# Fitting a helical minibinder to an NTF2-family protein

A protein surface that mixes oily side chains with charged ones poses an awkward chemical problem. A binder gains by covering the hydrophobic parts, but every polar group it buries loses water and needs a new partner. Our target, a nuclear transport factor 2 family protein from Gammaproteobacteria, offers such a surface, built mostly from strands and loops.

Target sequence: MFRLLRYTPLLALFLLAGCGPDASIEDQVKGRIASMELAGENGERANFMAHVATGFGAQQGQMTRDDFRRFMFLQMNQRRRIQAQLFPITVTVQSANLAEARFKALVTGGGAGWFPAEGQLFNITTQWSFEDGEWMLWQADWEPIGP

Starting binder, 77 residues: DDEKEEKRFLKDLKAFHSLVEKIKDSDDDDKKEQFIEIFNYFINKNPDLIKKHPDSKFIKKALRILYKILDILKKND

Structure prediction before any mutation:
Amino acid sequence: MFRLLRYTPLLALFLLAGCGPDASIEDQVKGRIASMELAGENGERANFMAHVATGFGAQQGQMTRDDFRRFMFLQMNQRRRIQAQLFPITVTVQSANLAEARFKALVTGGGAGWFPAEGQLFNITTQWSFEDGEWMLWQADWEPIGP
Amino acid sequence: DDEKEEKRFLKDLKAFHSLVEKIKDSDDDDKKEQFIEIFNYFINKNPDLIKKHPDSKFIKKALRILYKILDILKKND
Repeated sequence: MFRLLRYTPLLALFLLAGCGPDASIEDQVKGRIASMELAGENGERANFMAHVATGFGAQQGQMTRDDFRRFMFLQMNQRRRIQAQLFPITVTVQSANLAEARFKALVTGGGAGWFPAEGQLFNITTQWSFEDGEWMLWQADWEPIGP
Repeated sequence: DDEKEEKRFLKDLKAFHSLVEKIKDSDDDDKKEQFIEIFNYFINKNPDLIKKHPDSKFIKKALRILYKILDILKKND
């Protein structure tokens, strides 16, 4: 019994050092954004939408999840592949279950609806919630920088 | 590859050129400042790509577009 107590600090150190990766909330959210960028560029619709919460809304709620899916499908199905150059992402951790990520993006390709094929700069704000062990996108809002 | 990286850089640079042509006549100084900040970050992100082969077809195209953008930014300063 006393042998277990003497090893407790070593177990705590060993668990902290060897328990596998515990990415910060910031890193997890950034990783999700990077995965969505890659899926969008590769036209992987299911992989892209897997990050998007059931209750998702875009553009202050003016776009439902289904509206957003259809919009992104149109961009991915264009002759010119949609691509995004992401600029540094600022993550604000609001709680263990809520985070906001803000960044700028240059979006090129697509060419249907709101994304001109020659390119547009955006300010992007995203809201993330931790749902059933995963960070899920539940709101996205974008505003053009320029015309 | 370098070829894919170069094509993506040129695509993005052409997009910046198209955008600056549209923003140059705007009265919105905040949008102009945001453009300049983002463009500077983009140019400084991968200096090695620009320096690899100074006589290459890629670099000649890239520099031509870059100077057009910089000329517009100077005139609207």

All structures and binding outcomes here come from computation, not experiment. Each mutant is built on, and compared with, the working design, meaning the best one so far. Every mutation is in the binder, whose first two helices face the target.

## 1. Alanine 15 to histidine

Binder Ala15, in helix 1, rests against target Leu106. If histidine were adopted here, would it be worth keeping?

Prediction: No, binding declines sharply. The mutant cannot be placed reliably on the target, perhaps because a ring needs more room than a methyl group. Alanine stays.

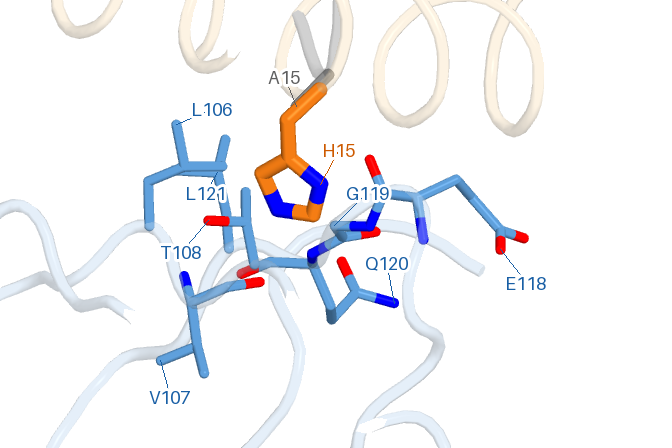
Alanine 15 to histidine, laid onto the working design's pose near target Leu106 and Thr108, with the old side chain gray, the new one orange and target residues blue. Each close-up shows one of several predicted models, with close polar atoms joined by dashes; the text goes by what most predictions agree on, which may be fewer bonds.

## 2. Aspartate 12 to leucine

Binder Asp12, a turn earlier, also touches target Leu106. Before leucine goes on an order sheet, is it expected to hurt binding?

Prediction: Yes, binding suffers badly. Leucine meets target Gln85 and Leu106, but the binder shifts and its Lys11 loses hydrogen bonds to target Gln83 and Thr108. A purely oily side chain may sit poorly beside these polar groups. We discard it.

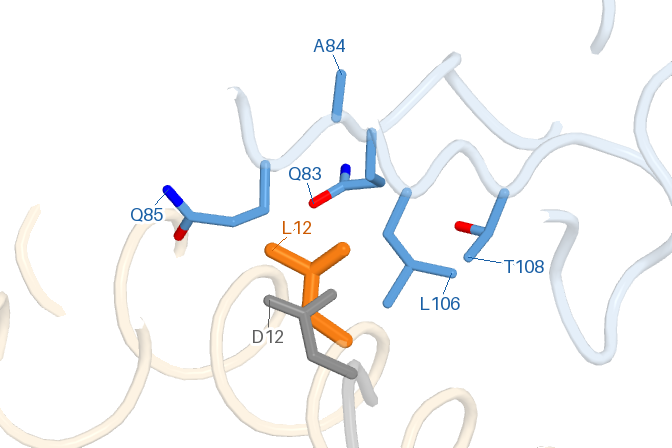
Aspartate 12 to leucine, with target Gln83, Gln85 and Leu106.

## 3. Leucine 19 to phenylalanine

Further along helix 1, binder Leu19 lies against target Gln120 and Leu121. Does phenylalanine favour modelled binding or disfavour it?

Prediction: Disfavours it, strongly. No dependable bound arrangement emerges. The rigid ring is probably the wrong shape for this space, and leucine stays.

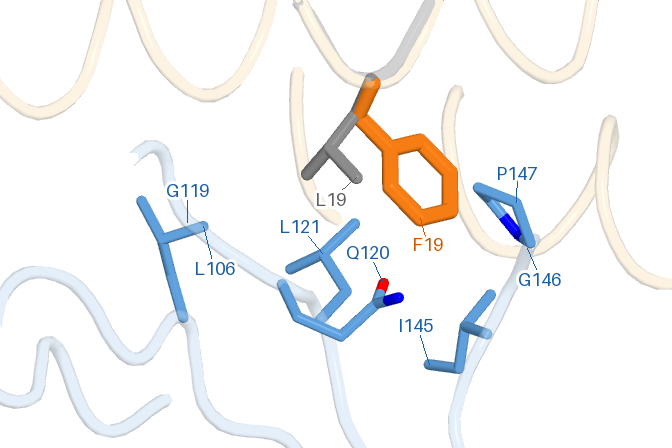
Leucine 19 to phenylalanine, laid onto the working design's pose near target Gln120 and Leu121.

## 4. Arginine 8 to proline

Binder Arg8, early in helix 1, forms salt bridges with target Glu37 and Glu41 and hydrogen-bonds to the backbone of target Ala84. Does proline strengthen the predicted hold?

Prediction: No, binding gets much weaker, and the binder's position becomes uncertain. Proline can make none of those bonds and may also distort the helix. Arginine stays.

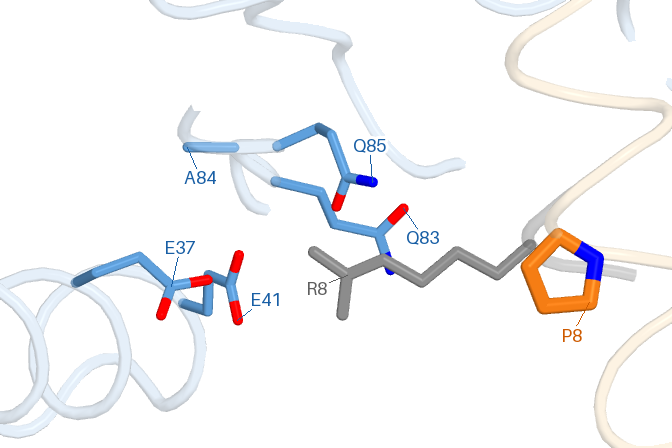
Arginine 8 to proline, with target Glu37, Glu41 and Ala84.

## 5. Aspartate 12 to asparagine

We return to binder Asp12, beside target Leu106. Would asparagine be worth adopting?

Prediction: Yes, binding improves. Asn12 keeps that contact and hydrogen-bonds to target Gln83 and Gln85, although binder Lys11 gives up its bonds to target Gln83 and Thr108. A neutral amide plausibly costs less to bury than aspartate while offering the polar partner that leucine lacks. Asn12 joins the working design.

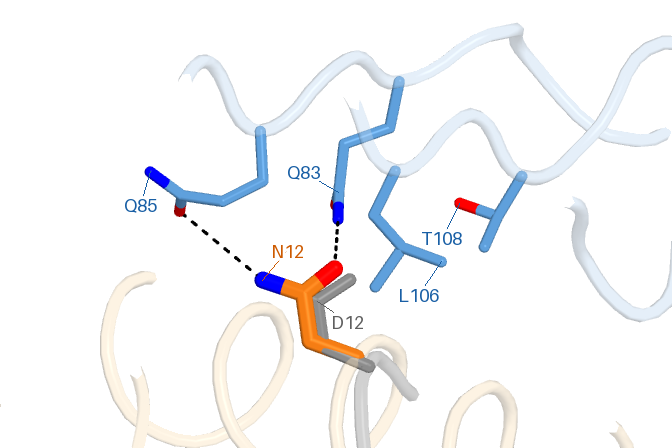
Aspartate 12 to asparagine, with target Gln83, Gln85 and Leu106.

## 6. Histidine 17 to tyrosine

Binder His17, in helix 1, has no lasting contact with the target. Is tyrosine expected to hurt binding?

Prediction: No, it is essentially neutral. Tyrosine does not engage the target either, which likely explains the indifference. We keep histidine.

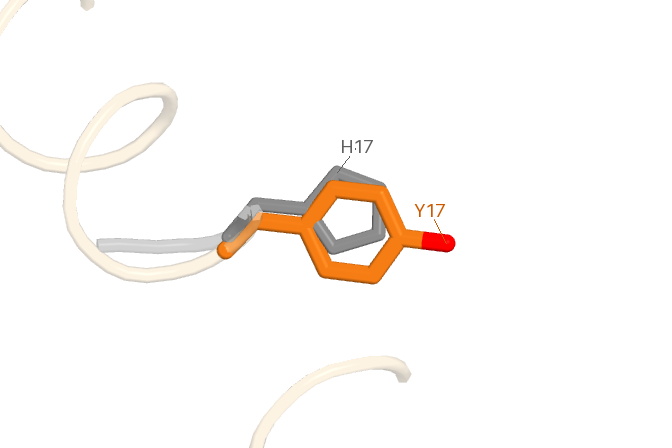
Histidine 17 to tyrosine, with no target residue near enough to draw.

## 7. Arginine 8 to glycine

Besides bonding to target Glu37, Glu41 and Ala84, binder Arg8 now leans on target Gln83. Does glycine favour or disfavour modelled binding?

Prediction: Disfavours it, heavily. Glycine reaches nothing, and binder Asn12 loses its bond to target Gln83. Together with the proline result, this suggests that arginine's charge and reach matter, though both replacements are also poor helix formers. Arginine stays.

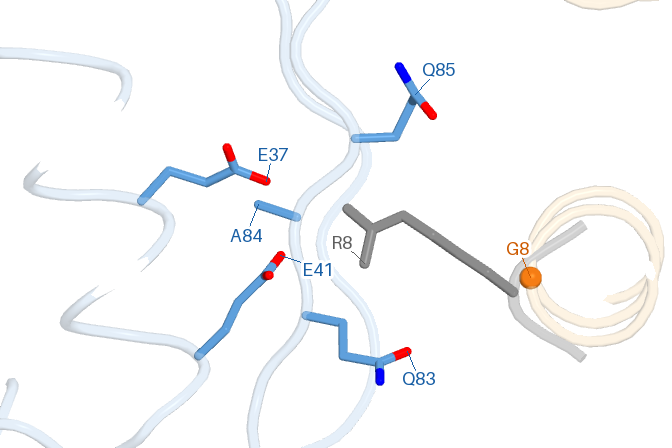
Arginine 8 to glycine, with target Glu37, Glu41 and Gln83.

## 8. Phenylalanine 35 to alanine, phenylalanine 42 to leucine

In helix 2, binder Phe35 covers target Leu121, and binder Phe42 meets target Phe87. Does this pair of mutations strengthen the predicted hold?

Prediction: No, binding weakens greatly, leaving no trustworthy model of the complex. Lost hydrophobic bulk could harm the interface or the binder's own fold, and we cannot say which mutation matters more. Both rings stay.

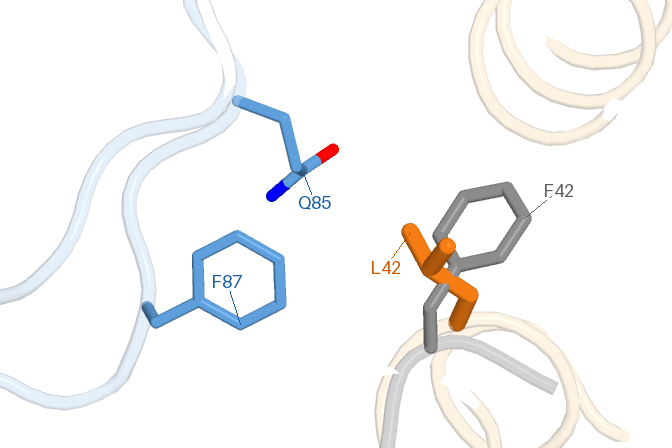
Phenylalanine 42 to leucine, with target Gln85 and Phe87.

## 9. Arginine 8 to histidine, lysine 11 to serine, alanine 15 to glycine

Binder Arg8 pairs with target Glu37 and Glu41, and binder Ala15 touches target Leu106. Between them, Lys11 lies along target Gln83 and Thr108 and bonds to the backbone of target Arg81. Would these three mutations be worth keeping?

Prediction: No, binding declines steeply. Ser11 hydrogen-bonds to target Gln83 and Thr108, but His8 only grazes Gln83, and Gly15 leaves target Leu106. The missing salt bridges are one plausible cause among several. None is kept.

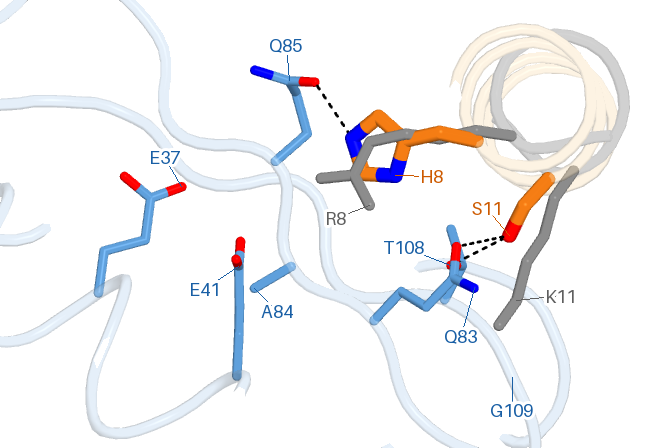
Arginine 8 to histidine and lysine 11 to serine, with target Glu37, Glu41, Gln83 and Thr108.

## 10. Lysine 11 to asparagine, glutamine 34 to alanine, tyrosine 41 to phenylalanine

Binder Lys11 reaches the backbone of target Arg81. In helix 2, Gln34 hydrogen-bonds to target Lys104 and Asn123, while Tyr41 rests on target Phe87 and Pro88. Is this combination expected to hurt binding?

Prediction: Yes, severely. Phe41 preserves the ring contacts and adds target Gln85, but Asn11 loses touch with the target and Ala34 merely rests against target Lys104. The lost hydrogen bonds may be responsible, though no mutation is isolated. We discard the set.

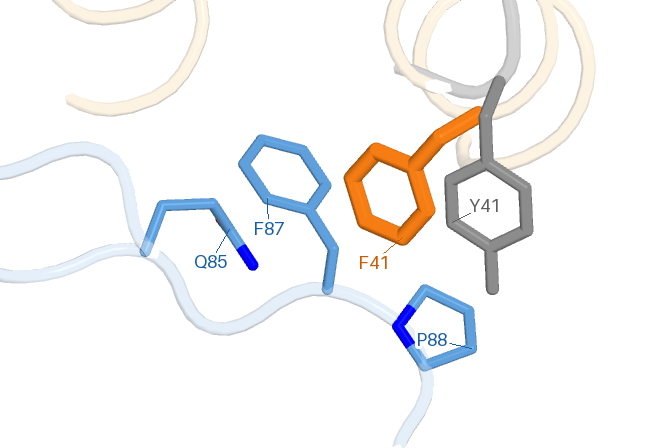
Tyrosine 41 to phenylalanine, with target Gln85, Phe87 and Pro88.

## 11. Lysine 11 to tyrosine

Here binder Lys11, which touches target Arg81, Gln83 and Thr108, changes alone. Does tyrosine favour or disfavour modelled binding?

Prediction: Disfavours it, by a wide margin. Tyr11 still lies on target Gln83 and Thr108, but bonds to the backbone of target Gly109 instead of Arg81. Binder Arg8 and Asn12 both lose hold of target Gln83, so the ring may be unsettling its neighbours. Lysine stays.

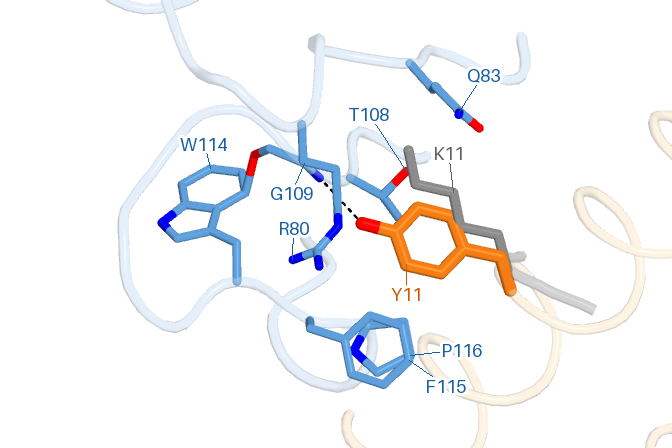
Lysine 11 to tyrosine, with target Gln83, Thr108 and Gly109.

## 12. Leucine 19 to methionine

Binder Leu19 now sits against target Gly119, Gln120 and Leu121. Does methionine strengthen the predicted hold?

Prediction: No, binding gets weaker. Met19 trades target Gly119 for Leu106 and Pro147, while binder Ile23 slips off target Gly146. As with phenylalanine, a longer side chain seems to fit less well despite being hydrophobic. We keep leucine.

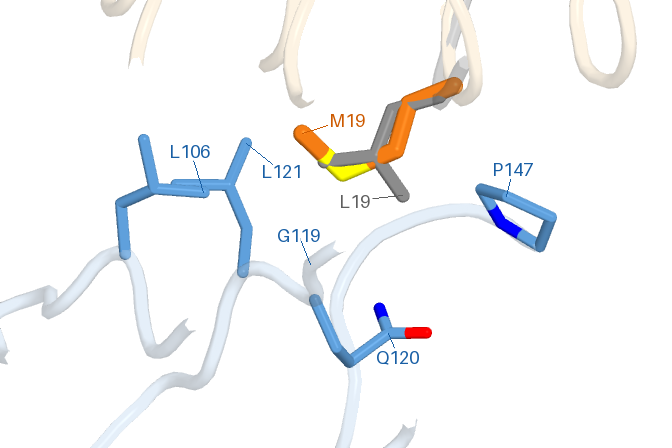
Leucine 19 to methionine, with target Leu106, Gln120, Leu121 and Pro147.

## 13. Isoleucine 43 to valine

Binder Ile43, in helix 2, makes no persistent contact with the target. Would valine be worth adopting?

Prediction: Not especially; binding barely changes. Valine also stays clear of the target, so trimming one carbon presumably leaves the interface undisturbed. Isoleucine stays.

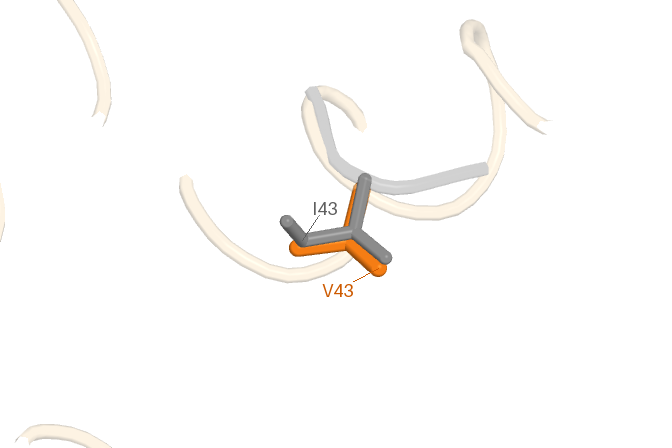
Isoleucine 43 to valine, with no target residue within drawing range.

## 14. Arginine 8 to tryptophan, glutamine 34 to methionine, tyrosine 41 to leucine

Binder Arg8 engages target Glu37 and Glu41, binder Gln34 bonds to target Lys104 and Asn123, and binder Tyr41 covers target Phe87 and Pro88. Are these replacements expected to hurt binding?

Prediction: Yes, drastically. The mutant finds no convincing seat on the target. Hydrophobic side chains probably cannot stand in for these polar bonds, though the blame cannot be divided. None is kept.

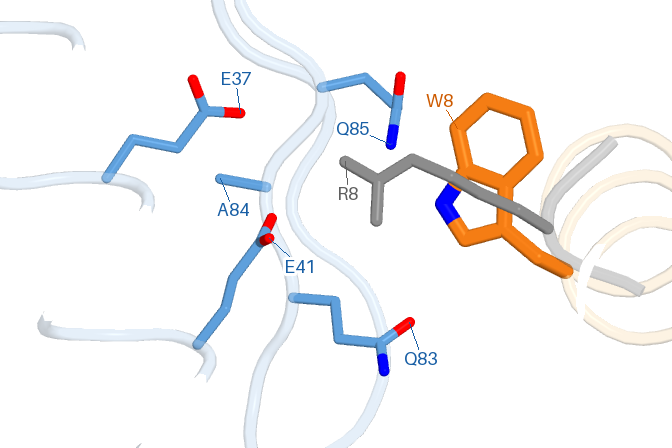
Arginine 8 to tryptophan, with target Glu37, Glu41 and Ala84.

## 15. Lysine 31 to alanine

Binder Lys31, in helix 2, touches target Ile145 and hydrogen-bonds to the backbone of target Gly146. Does alanine favour or disfavour modelled binding?

Prediction: Favours it. Ala31 retains only the Ile145 contact. Binder Lys22 also loses target Glu118 and Pro147, and binder Ile23 loses target Gly146, so the contacts do not explain the gain. Ala31 enters the working design.

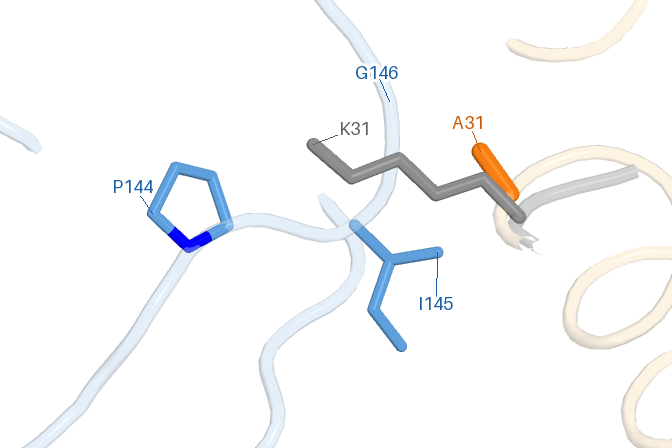
Lysine 31 to alanine, with target Ile145 and Gly146.

## 16. Arginine 8 to leucine, alanine 15 to aspartate

Binder Arg8 still pairs with target Glu37 and Glu41, and binder Ala15 with target Leu106. Do these mutations strengthen the predicted hold?

Prediction: No, binding is far weaker. The binder shifts, Leu8 makes no lasting contact, and Asp15 just brushes target Thr108, Glu118 and Gly119. Losing the salt bridges and putting an acid near a glutamate could each contribute. We discard both.

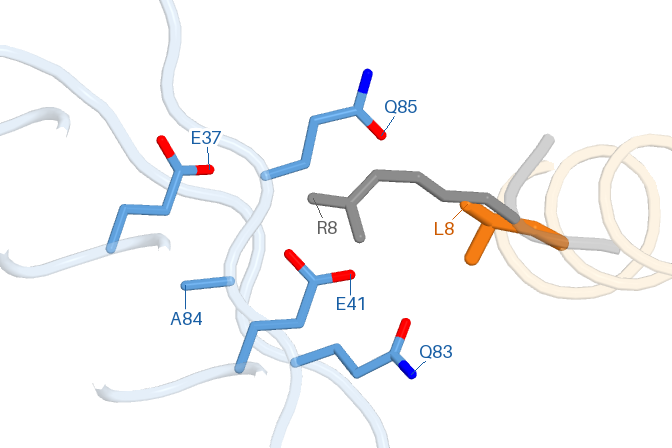
Arginine 8 to leucine, with target Glu37, Glu41 and Gln83.

## 17. Lysine 11 to arginine, isoleucine 38 to leucine

Binder Lys11 touches target Gln83 and bonds to the backbone of target Arg81. In helix 2, Ile38 nestles among target Phe87, Lys104 and Leu121. Would this pair be worth keeping?

Prediction: Yes, binding improves. Leu38 keeps the same partners. Arg11 retains the Arg81 bond and adds bonds to the backbone and side chain of target Thr108, despite approaching positively charged target Arg80. Elsewhere, binder Lys22 regains target Glu118, while binder Gln34 and Phe42 lose target Asn123 and Phe87, respectively. Arginine's extra hydrogen-bond donors may help, but the credit belongs to the pair. Both carry forward.

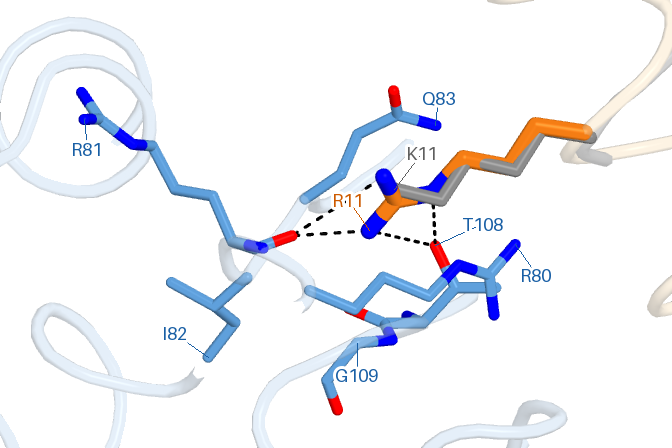
Lysine 11 to arginine, with target Arg80, Arg81, Gln83 and Thr108.

## 18. Leucine 19 to isoleucine, lysine 22 to arginine, phenylalanine 58 to tyrosine

Binder Leu19 lies on target Gly119, Gln120 and Leu121, and binder Lys22 forms a salt bridge with target Glu118. Phe58, in helix 3, does not engage the target. Is this trio expected to hurt binding?

Prediction: No, it actually helps. Ile19 keeps leucine's partners, and Tyr58 stays out of contact. Arg22 exchanges the salt bridge for hydrogen bonds to target Gln120 and the backbones of Gly119 and Pro147, and leans on target Pro116 and Pro147. Binder Gln34 also recovers target Asn123. The new bonds are a plausible explanation, though untested alone. All three mutations carry forward.

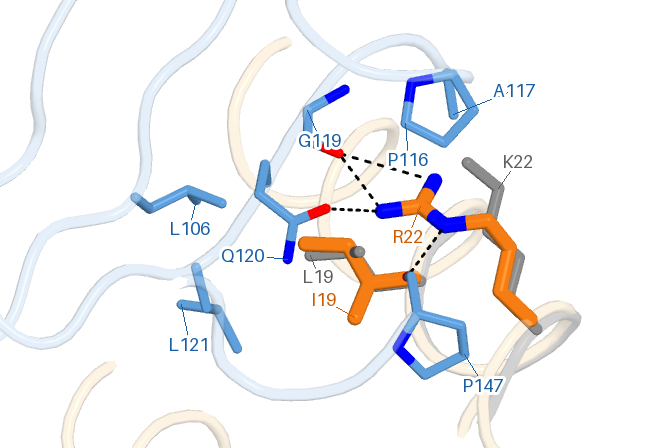
Leucine 19 to isoleucine and lysine 22 to arginine, with target Pro116, Gly119, Gln120 and Pro147.

## 19. Alanine 15 to serine, glutamine 34 to methionine

Binder Ala15 touches target Leu106, while binder Gln34 bonds to target Lys104 and Asn123 and rests on target Ile145. Does this pair favour or disfavour modelled binding?

Prediction: Disfavours it, strongly. Ser15 keeps target Leu106 and bonds to the backbone of target Glu118. Met34 touches target Lys104 and Ile145 but loses glutamine's hydrogen bonds, and binder Phe16 leaves target Leu121. Either mutation could be responsible, and neither is kept.

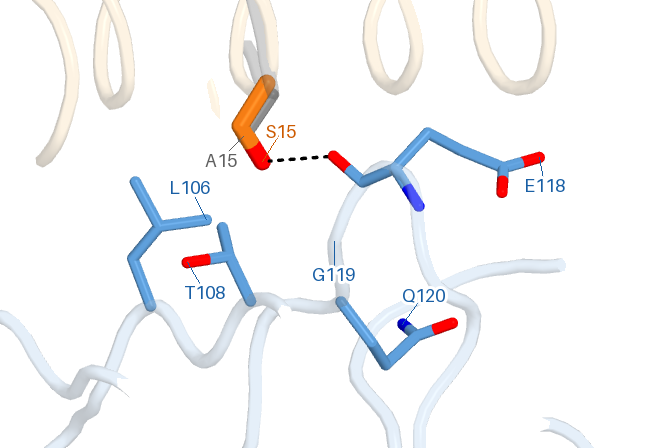
Alanine 15 to serine, with target Leu106, Thr108 and Glu118.

## What this target wants

The best design is mutant 18, which differs from the start by Arg11, Asn12, Ile19, Arg22, Ala31, Leu38 and Tyr58. Its predicted binding is far better, with a confidently modelled interface.

Final sequence: DDEKEEKRFLRNLKAFHSIVERIKDSDDDDAKEQFIELFNYFINKNPDLIKKHPDSKYIKKALRILYKILDILKKND

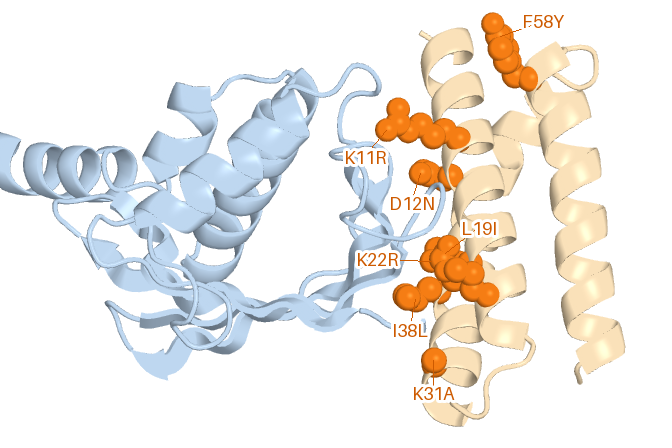
The final complex, with the target pale blue, the binder pale orange and the mutated side chains as orange spheres.

The predictions favour a well-fitted hydrophobic centre. Binder Ala15 and Phe16 cover target Leu106, binder Phe16, Ile19 and Leu38 surround target Leu121, and binder Leu38 and Tyr41 meet target Phe87. Position 15 does best as alanine, and position 19 as a compact, branched side chain.

Around that centre, they favour long hydrogen-bond donors. Binder Arg8 serves target Glu37 and Glu41, and every mutant replacing it fares far worse. Arginines at binder positions 11 and 22 reach exposed target backbone, and Gln34 serves target Lys104 and Asn123, though evidence for these three comes from combined mutations. Position 12 prefers neutral, polar asparagine, although its early hydrogen bonds are absent from the final model, and position 31 does better with alanine than lysine.

The predictions argue against rings at binder positions 11, 15 and 19, methionine at 19, leucine at 12, and shrinking Phe35 and Phe42 together. Above all, they favour keeping a positively charged arginine within reach of the target's Glu37 and Glu41.